Scientist: The target is the UPF0102 protein KC900_00375 from an Omnitrophica bacterium. Its site spans a helix near the N-terminus and the neighbouring strands and loops.

Target sequence: MSSRSPVPGSGGVAEQLAAERLCQSGYVVREKNYRCPLGEIDIVAEDGDVLCFIEVKFRAGEQQGHPLEAITPAKRRTISLVALHYLQAYAVADDVTVRFDAVAVTLGEDSCEVQIVPGAFESSI

Starting minibinder: MFRDPRDPEFRRRRLLAQAESMIEEIGGADPEELDEETLKLLLQLLSSETFRENVKAYLREEFGMSDEDAERFLERFRERFREALAEKRRRRRR

Structure prediction before any mutation:
């Protein structure tokens, strides 16, 4: 039983902010940080009847809005594989609609913007 | 052994566990050791009504803490983080 407390990092806090914003927007968060040997998904949530696999993108500093927020093809493949693992692990019915969303957390000098991007990319799963 | 993610009670317990993890990190943090980005994000999180409600539920369930005491607990952290952020900004400007 280690007494060592983790020190919060900006990525983890940004993920919590994303989860809170999703809830405020009517999503029901099922799980954060779903992991399997193939990788991880930041947030799994429901938007009504749609099961959403959600990537959190965090940006800080005065330089904003650059294509760095794009989800790379390699990341899309990883998210898609982990999502498939999730569907099998929880025996999700074949007729459930699946979507891949993103949440952009942008931190400025005196502001913090959290934007939900439904359908941020398509996947063949 | 896995559980149905759609079970409302399972969902509530996971949200409480996530709030627990974050509040433990906040409680163990030395504000002087946190960078400016993390301090700004923490202040935003501590202002979130949804987050505050989840933390209050956690503190009530685990420690029998009243909502009033839980709010005072959270406000103490907000004050500490605000002070630390202001000090970092003052040093950065001068």
């Amino acid at each position: 039983m280690s007494s060592r407390s983790p020190v919060p990092g900006s990525g983890g806090v940004a993920e919590q902010l994303a989860a809170e914003r999703l809830c405020q927007s009517g999503y029901v968060v099922r799980e954060k940080n779903y992991r399997c040997p193939l990788g991880e998904i930041d947030i799994v949530a429901e938007d009504g009847d749609v099961l959403c696999f959600i990537e959190v993108k965090f940006r800080a500093g005065e330089q904003q809005g650059h294509p760095l927020e794009a989800i790379t093809p390699a990341k899309r493949r990883t998210i898609s594989l982990v999502a498939l693992h999730y569907l099998q692990a929880y025996a999700v019915a074949d007729d459930v609609t699946v979507r891949f969303d993103a949440v952009a957390v942008t931190l400025g000098e005196d502001s913090c913007e959290v934007q939900i991007v439904p359908g941020a990319f398509e996947s063949s799963i | 052994m896995f559980r149905d993610p759609r079970d409302p009670e399972f969902r509530r317990r996971r949200l409480l566990a996530q709030a627990e993890s974050m509040i433990e990190e906040i409680g163990g943090a030395d504000p002087e050791e946190l960078d400016e980005e993390t301090l700004k994000l923490l202040l935003q999180l501590l202002s979130s009504e949804t987050f505050r409600e989840n933390v209050k539920a956690y503190l009530r369930e685990e420690f029998g803490m009243s909502d009033e005491d839980a709010e005072r607990f959270l406000e103490r952290f907000r004050e500490r983080f605000r002070e630390a952020l202001a000090e970092k900004r003052r040093r950065r400007r001068r």

Colleague: All the structures and binding outcomes we discuss are computed, and none is measured.

Scientist: What happens to the binder with phenylalanine in place of Leu45 and asparagine in place of Phe51?

Colleague: A large predicted loss. Leu45, in helix 2, rests against target Gln16 and Leu17, and Phe51, in helix 3, against target Gln16 and Glu20. The mutant has no reliable placement, and the two effects cannot be separated. The starting design remains the parent, the best so far.

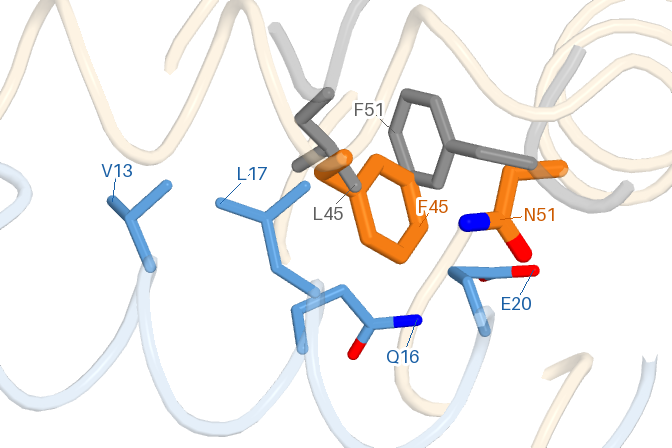
Phenylalanine in place of Leu45 and asparagine in place of Phe51, with old side chains gray, new ones orange, and target Gln16, Leu17 and Glu20 blue. In every panel, a dashed line is a polar contact in that particular model; the text goes by what most predictions agree on, which may be fewer bonds.

Scientist: And just isoleucine in place of Phe51?

Colleague: It is expected to reduce affinity sharply. No convincing complex forms, suggesting that a branched hydrophobe cannot replace the flat ring against target Gln16 and Glu20.

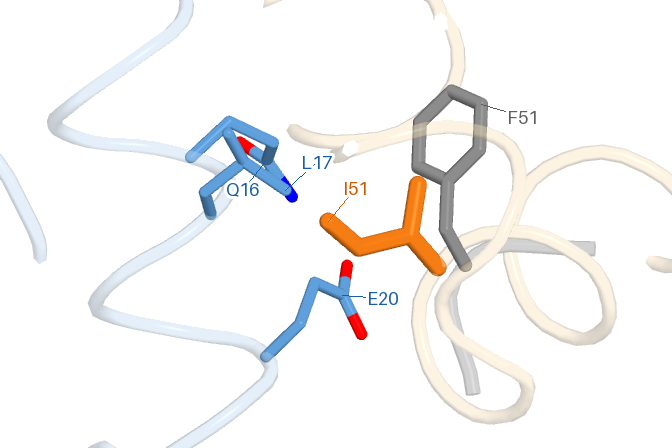
Isoleucine in place of Phe51, beside target Gln16, Leu17 and Glu20.

Scientist: Aspartate in place of Glu37, with alanine in place of Leu45?

Colleague: This design badly underperforms in silico, and its position is uncertain. Both helix 2 side chains shorten, perhaps losing Glu37's reach to target Ala60 and Leu107 and Leu45's to the target helix.

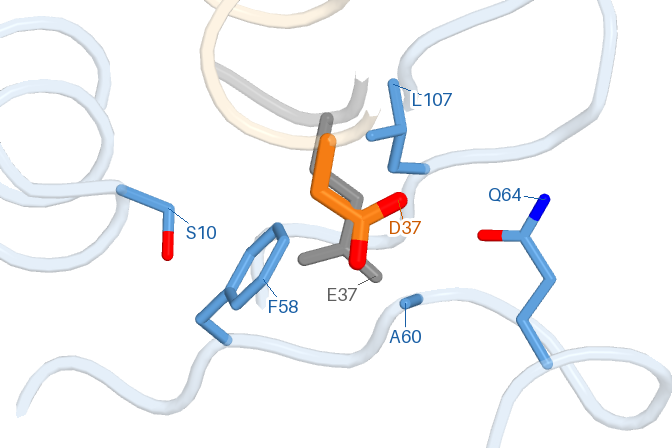
Aspartate in place of Glu37, near target Phe58, Ala60 and Leu107.

Scientist: Glutamate in place of Arg6, and aspartate in place of Leu42?

Colleague: They are predicted to destabilize the complex severely, leaving no clear binding mode. Reversing the loop's charge could ease repulsion from target Arg30, but putting a charge where Leu42 meets the hydrophobic target Val13 may cost more.

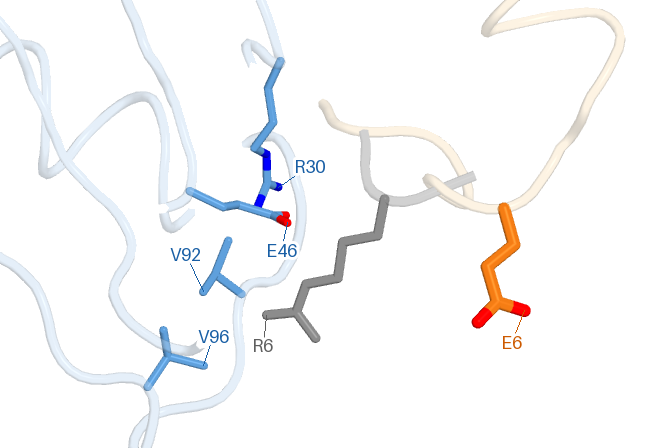
Glutamate in place of Arg6, near target Arg30 and Glu46.

Scientist: What about arginine in place of Lys40 and phenylalanine in place of Leu42?

Colleague: The predicted loss is large, with no dependable structure. In the parent, Lys40 forms a salt bridge with target Glu109 and Leu42 touches target Val13. Either bulkier replacement might disturb the seating of helix 2.

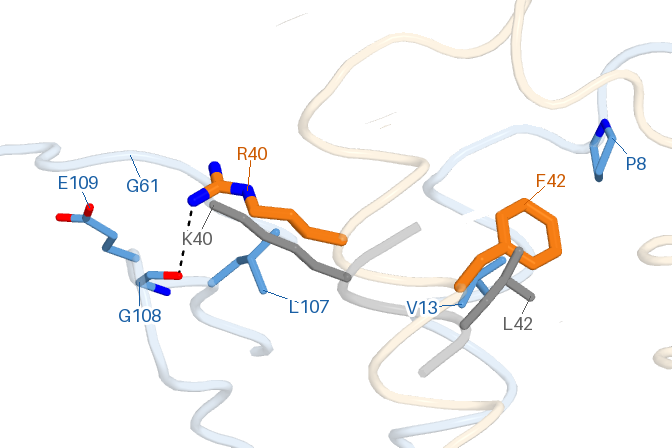
Arginine in place of Lys40 and phenylalanine in place of Leu42, with target Val13, Leu107 and Glu109.

Scientist: Leucine in place of Phe2, plus lysine in place of Glu25?

Colleague: Expected affinity falls steeply. Phe2, in the opening loop, has no lasting contact, while Glu25, in helix 1, lies against target Pro6 and Pro8. The mutant cannot be placed reliably, so the cause is unclear.

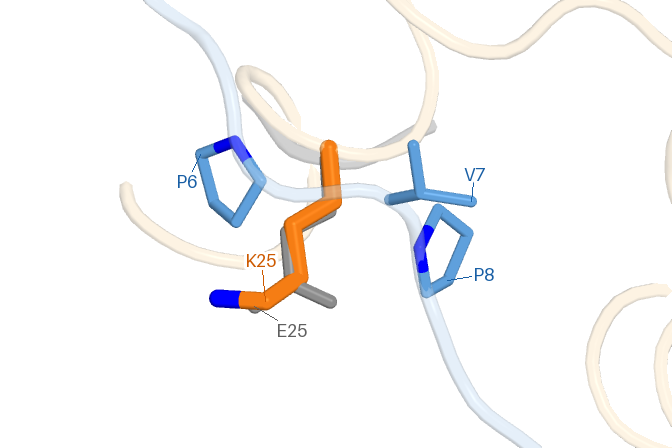
Lysine in place of Glu25, beside target Pro6, Val7 and Pro8.

Scientist: And leucine in place of Phe2 alone?

Colleague: Essentially no predicted change. Neither side chain holds the target steadily, and the contacts lost elsewhere seem to matter little. The parent stays.

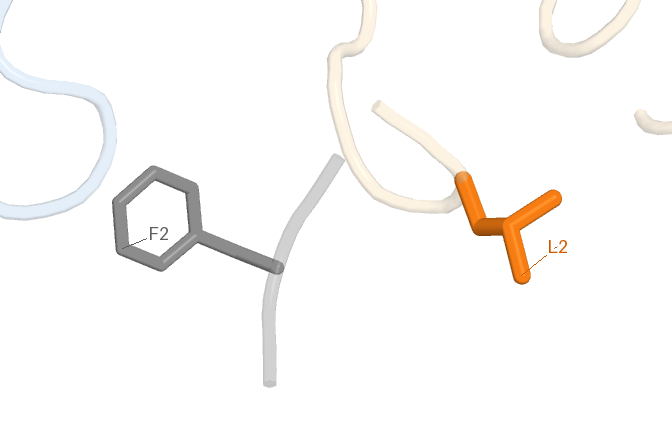
Leucine in place of Phe2, with no target residue near enough to draw.

Scientist: Leucine in place of Phe2, now with histidine in place of Gln44?

Colleague: A predicted gain, and both mutations carry forward. In helix 2, Gln44 touches target Leu17 and Cys112, whereas histidine meets target Ser111 and Cys112. Since Leu2 alone is neutral, histidine probably makes the difference, perhaps by fitting its ring against that loop.

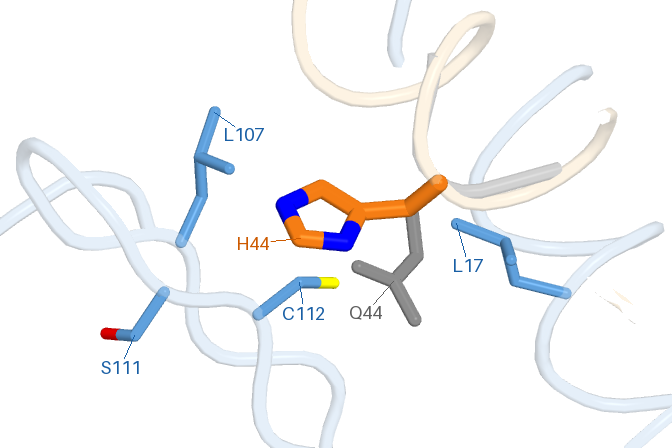
Histidine in place of Gln44, among target Leu17, Ser111 and Cys112.

Scientist: Isoleucine in place of Arg3, with alanine in place of Leu45?

Colleague: It underperforms the new parent in silico by a wide margin. Position 3 makes no stable contact either way. Leu45 covers target Val13, Gln16 and Leu17, but alanine only grazes Leu17, so lost hydrophobic packing is the likelier cause.

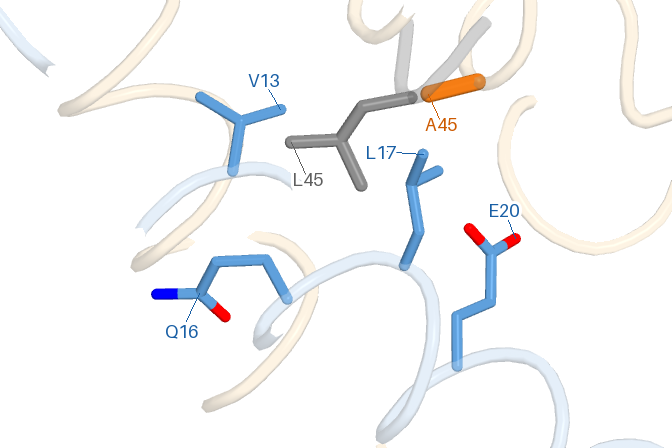
Alanine in place of Leu45, facing target Val13, Gln16 and Leu17.

Scientist: Serine in place of Thr50, and arginine in place of Glu87?

Colleague: Predicted affinity holds level, so neither is kept. Serine turns a glancing contact with target Glu20 into a hydrogen bond, which may merely replace one to water. Position 87, in helix 4, stays off the interface.

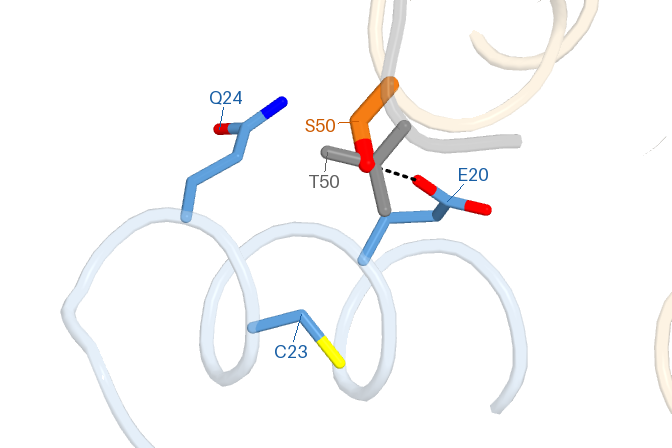
Serine in place of Thr50, near target Glu20 and Gln24.

Scientist: Proline in place of Arg3, together with serine in place of Pro5?

Colleague: The pair is predicted to stabilize the complex and joins the parent. Pro3's backbone hydrogen-bonds to target Arg30. Position 5 leaves that arginine to touch target Val28 and hydrogen-bond to target Glu46. Binder Leu2 now reaches target Arg30 and Tyr86, and binder Arg6 pairs with target Asp49. The loop seems to settle more closely, though neither mutation can take sole credit.

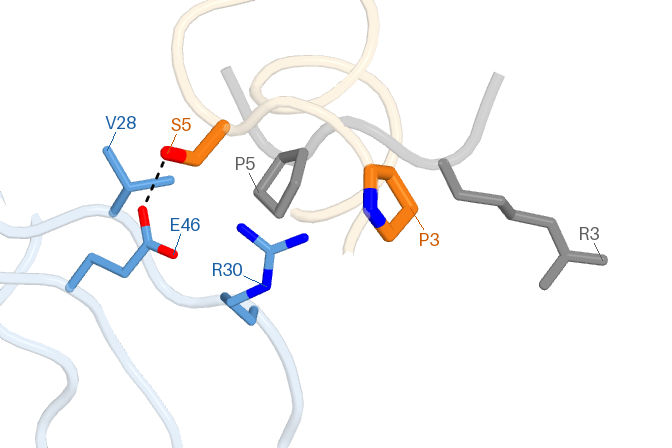
Proline in place of Arg3 and serine in place of Pro5, with target Val28, Arg30 and Glu46.

Scientist: How does tryptophan in place of Phe10 fare?

Colleague: It is expected to enhance affinity and is retained. Both rings lie against target Arg30 from helix 1, but the indole offers a broader face. The binder's opening loop also shifts: Met1 and Leu2 gain backbone hydrogen bonds to target Asp49 and Glu46, respectively, while Pro3 loses its bond and Leu2 leaves target Tyr86 and Tyr90.

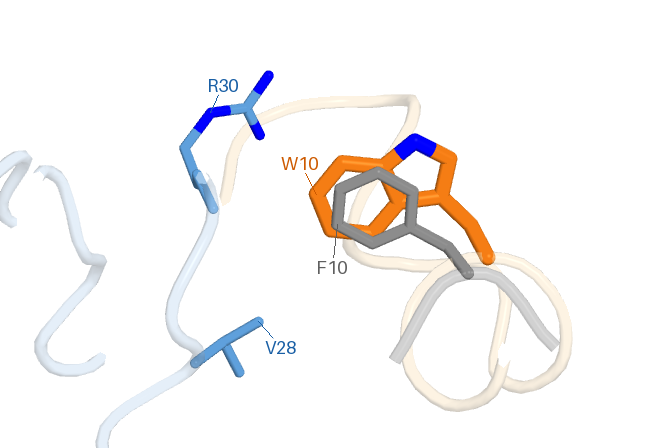
Tryptophan in place of Phe10, beside target Val28 and Arg30.

Scientist: What does lysine in place of Glu25 do on this parent?

Colleague: It ties in silico and is set aside. Both side chains lean on target Pro6 and Pro8, presumably through their methylene groups. These contacts don't explain the earlier loss with Lys25, which may depend on the surrounding sequence.

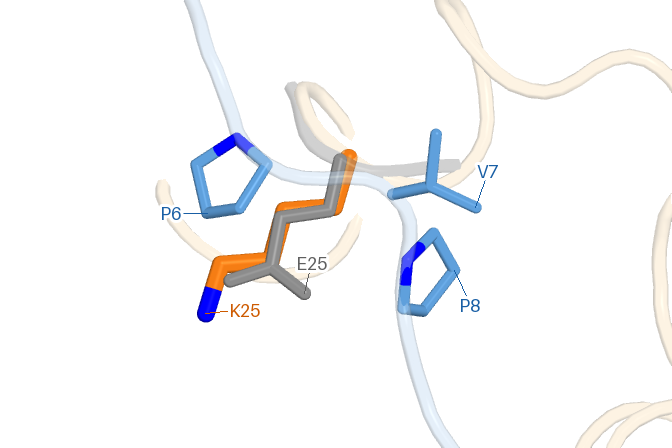
Lysine in place of Glu25, alongside target Pro6 and Pro8.

Scientist: Histidine in place of Leu2?

Colleague: A predicted loss. Leucine nestles among target Arg30, Glu46, Val92 and Val96, while histidine touches target Arg30 and Tyr90 and lacks the backbone bond to Glu46. A polar ring probably suits the valines less well.

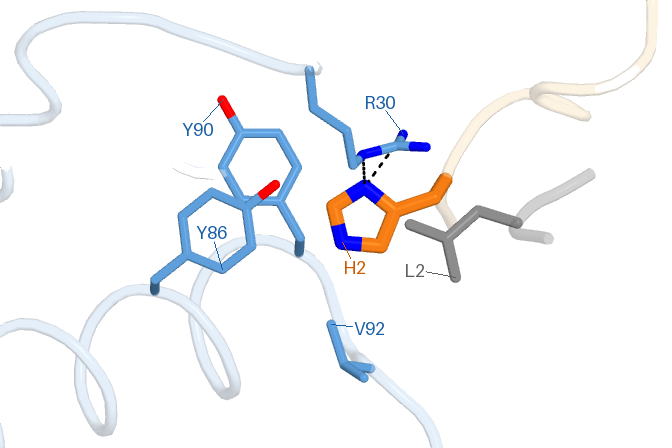
Histidine in place of Leu2, near target Arg30, Tyr90 and Val92.

Scientist: Serine in place of Leu34?

Colleague: That is expected to reduce affinity greatly. Leu34, in the loop before helix 2, covers target Pro8, and serine loses that contact, probably being too small and polar. The binder's first two residues also lose backbone hydrogen bonds.

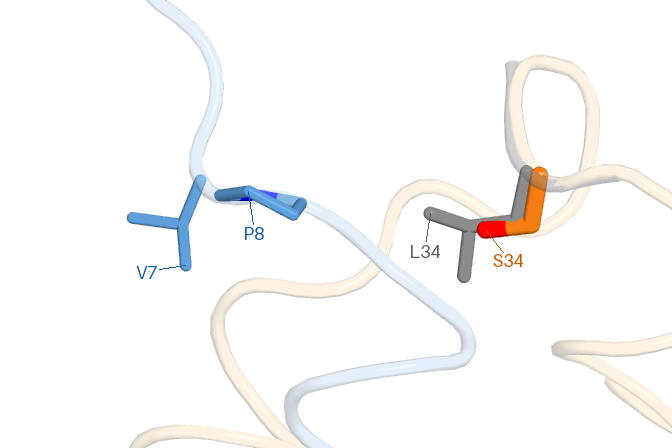
Serine in place of Leu34, by target Val7 and Pro8.

Scientist: And phenylalanine in place of Leu45 by itself?

Colleague: It is predicted to destabilize the complex strongly. The ring keeps target Gln16 and Leu17 but trades Val13 for Glu20, and the binder's opening loop loses polar contacts. Alongside the alanine designs, this suggests a space sized for leucine.

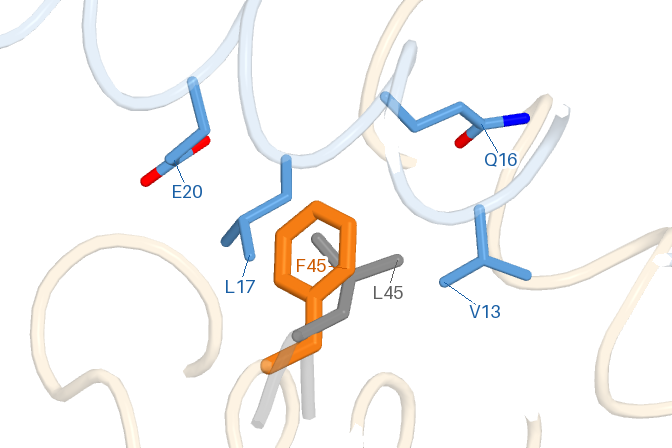
Phenylalanine in place of Leu45, facing target Val13, Gln16, Leu17 and Glu20.

Scientist: Arginine in place of Lys40, on its own?

Colleague: Modelled affinity hardly moves, so lysine stays. Arginine still touches target Leu107, exchanging the salt bridge for hydrogen bonds to the backbone of target Gly108 and Glu109. That points to Phe42 in the earlier paired loss, although the parent differs.

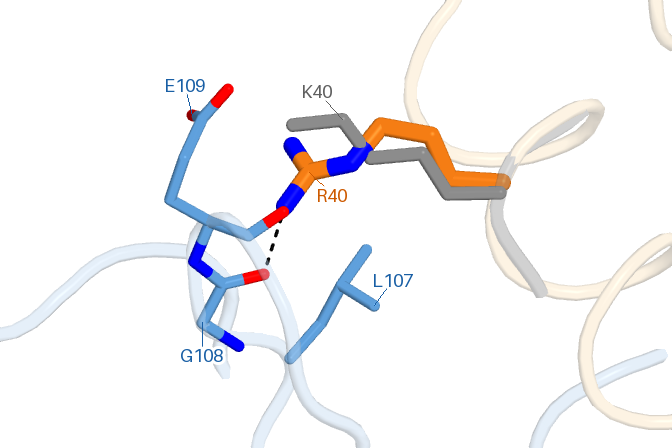
Arginine in place of Lys40, with target Leu107, Gly108 and Glu109.

Scientist: Methionine in place of Gln18, and valine in place of Ser48?

Colleague: The design matches the parent in silico and is not adopted. Methionine, in helix 1, keeps target Val29 and adds Lys32, while the loop valine settles against target Glu20. The binder's first two residues swap partners, possibly offsetting the added packing.

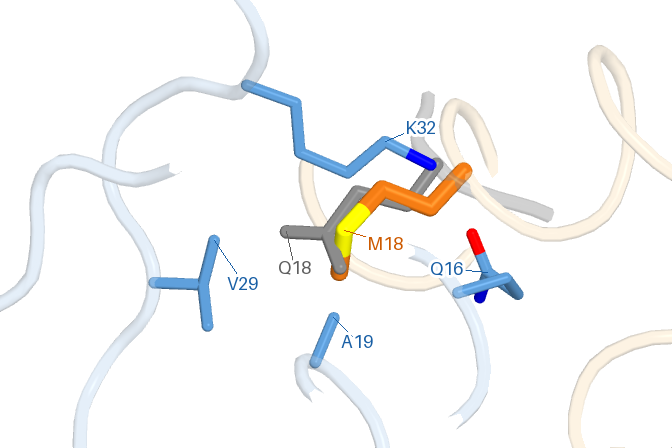
Methionine in place of Gln18, near target Val29 and Lys32.

Scientist: Which design is best overall?

Colleague: The one carrying Leu2, Pro3, Ser5, Trp10 and His44. It far outperforms the start in silico, with a confidently predicted interface.

Its sequence: MLPDSRDPEWRRRRLLAQAESMIEEIGGADPEELDEETLKLLLHLLSSETFRENVKAYLREEFGMSDEDAERFLERFRERFREALAEKRRRRRR

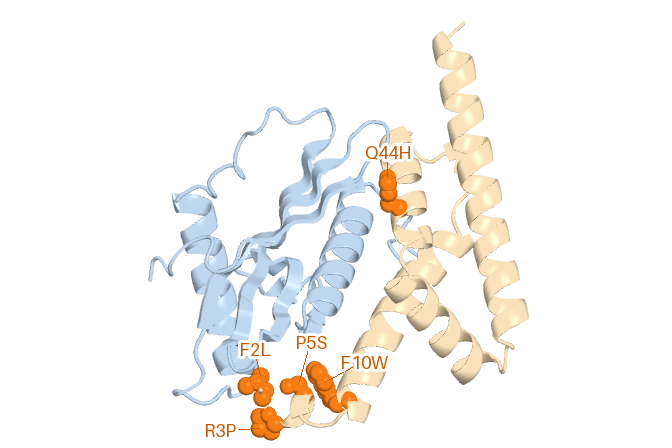
The whole final complex, with the target pale blue, the binder pale orange and side chains that differ from the start as orange spheres.

Scientist: So what does this target want from a binder?

Colleague: The predictions favor closely fitted hydrophobic side chains: binder Leu41, Leu42 and Leu45 around target Val13 and Leu17, binder Leu34 on target Pro8, and an aromatic Phe51 against target Glu20. Nearby, they favor histidine at 44 against target Ser111 and Cys112, and accept lysine or arginine at 40 beside target Glu109. Around target Arg30 and Glu46, they favor leucine at 2, tryptophan at 10, and proline at 3 together with serine at 5.

They argue against resizing Leu45, replacing the ring at 51, or putting polar residues at 2 or 34, and more tentatively against charge or bulk at 42. Extra contacts at 18, 48 and 50 bring no predicted gain in the combinations tried.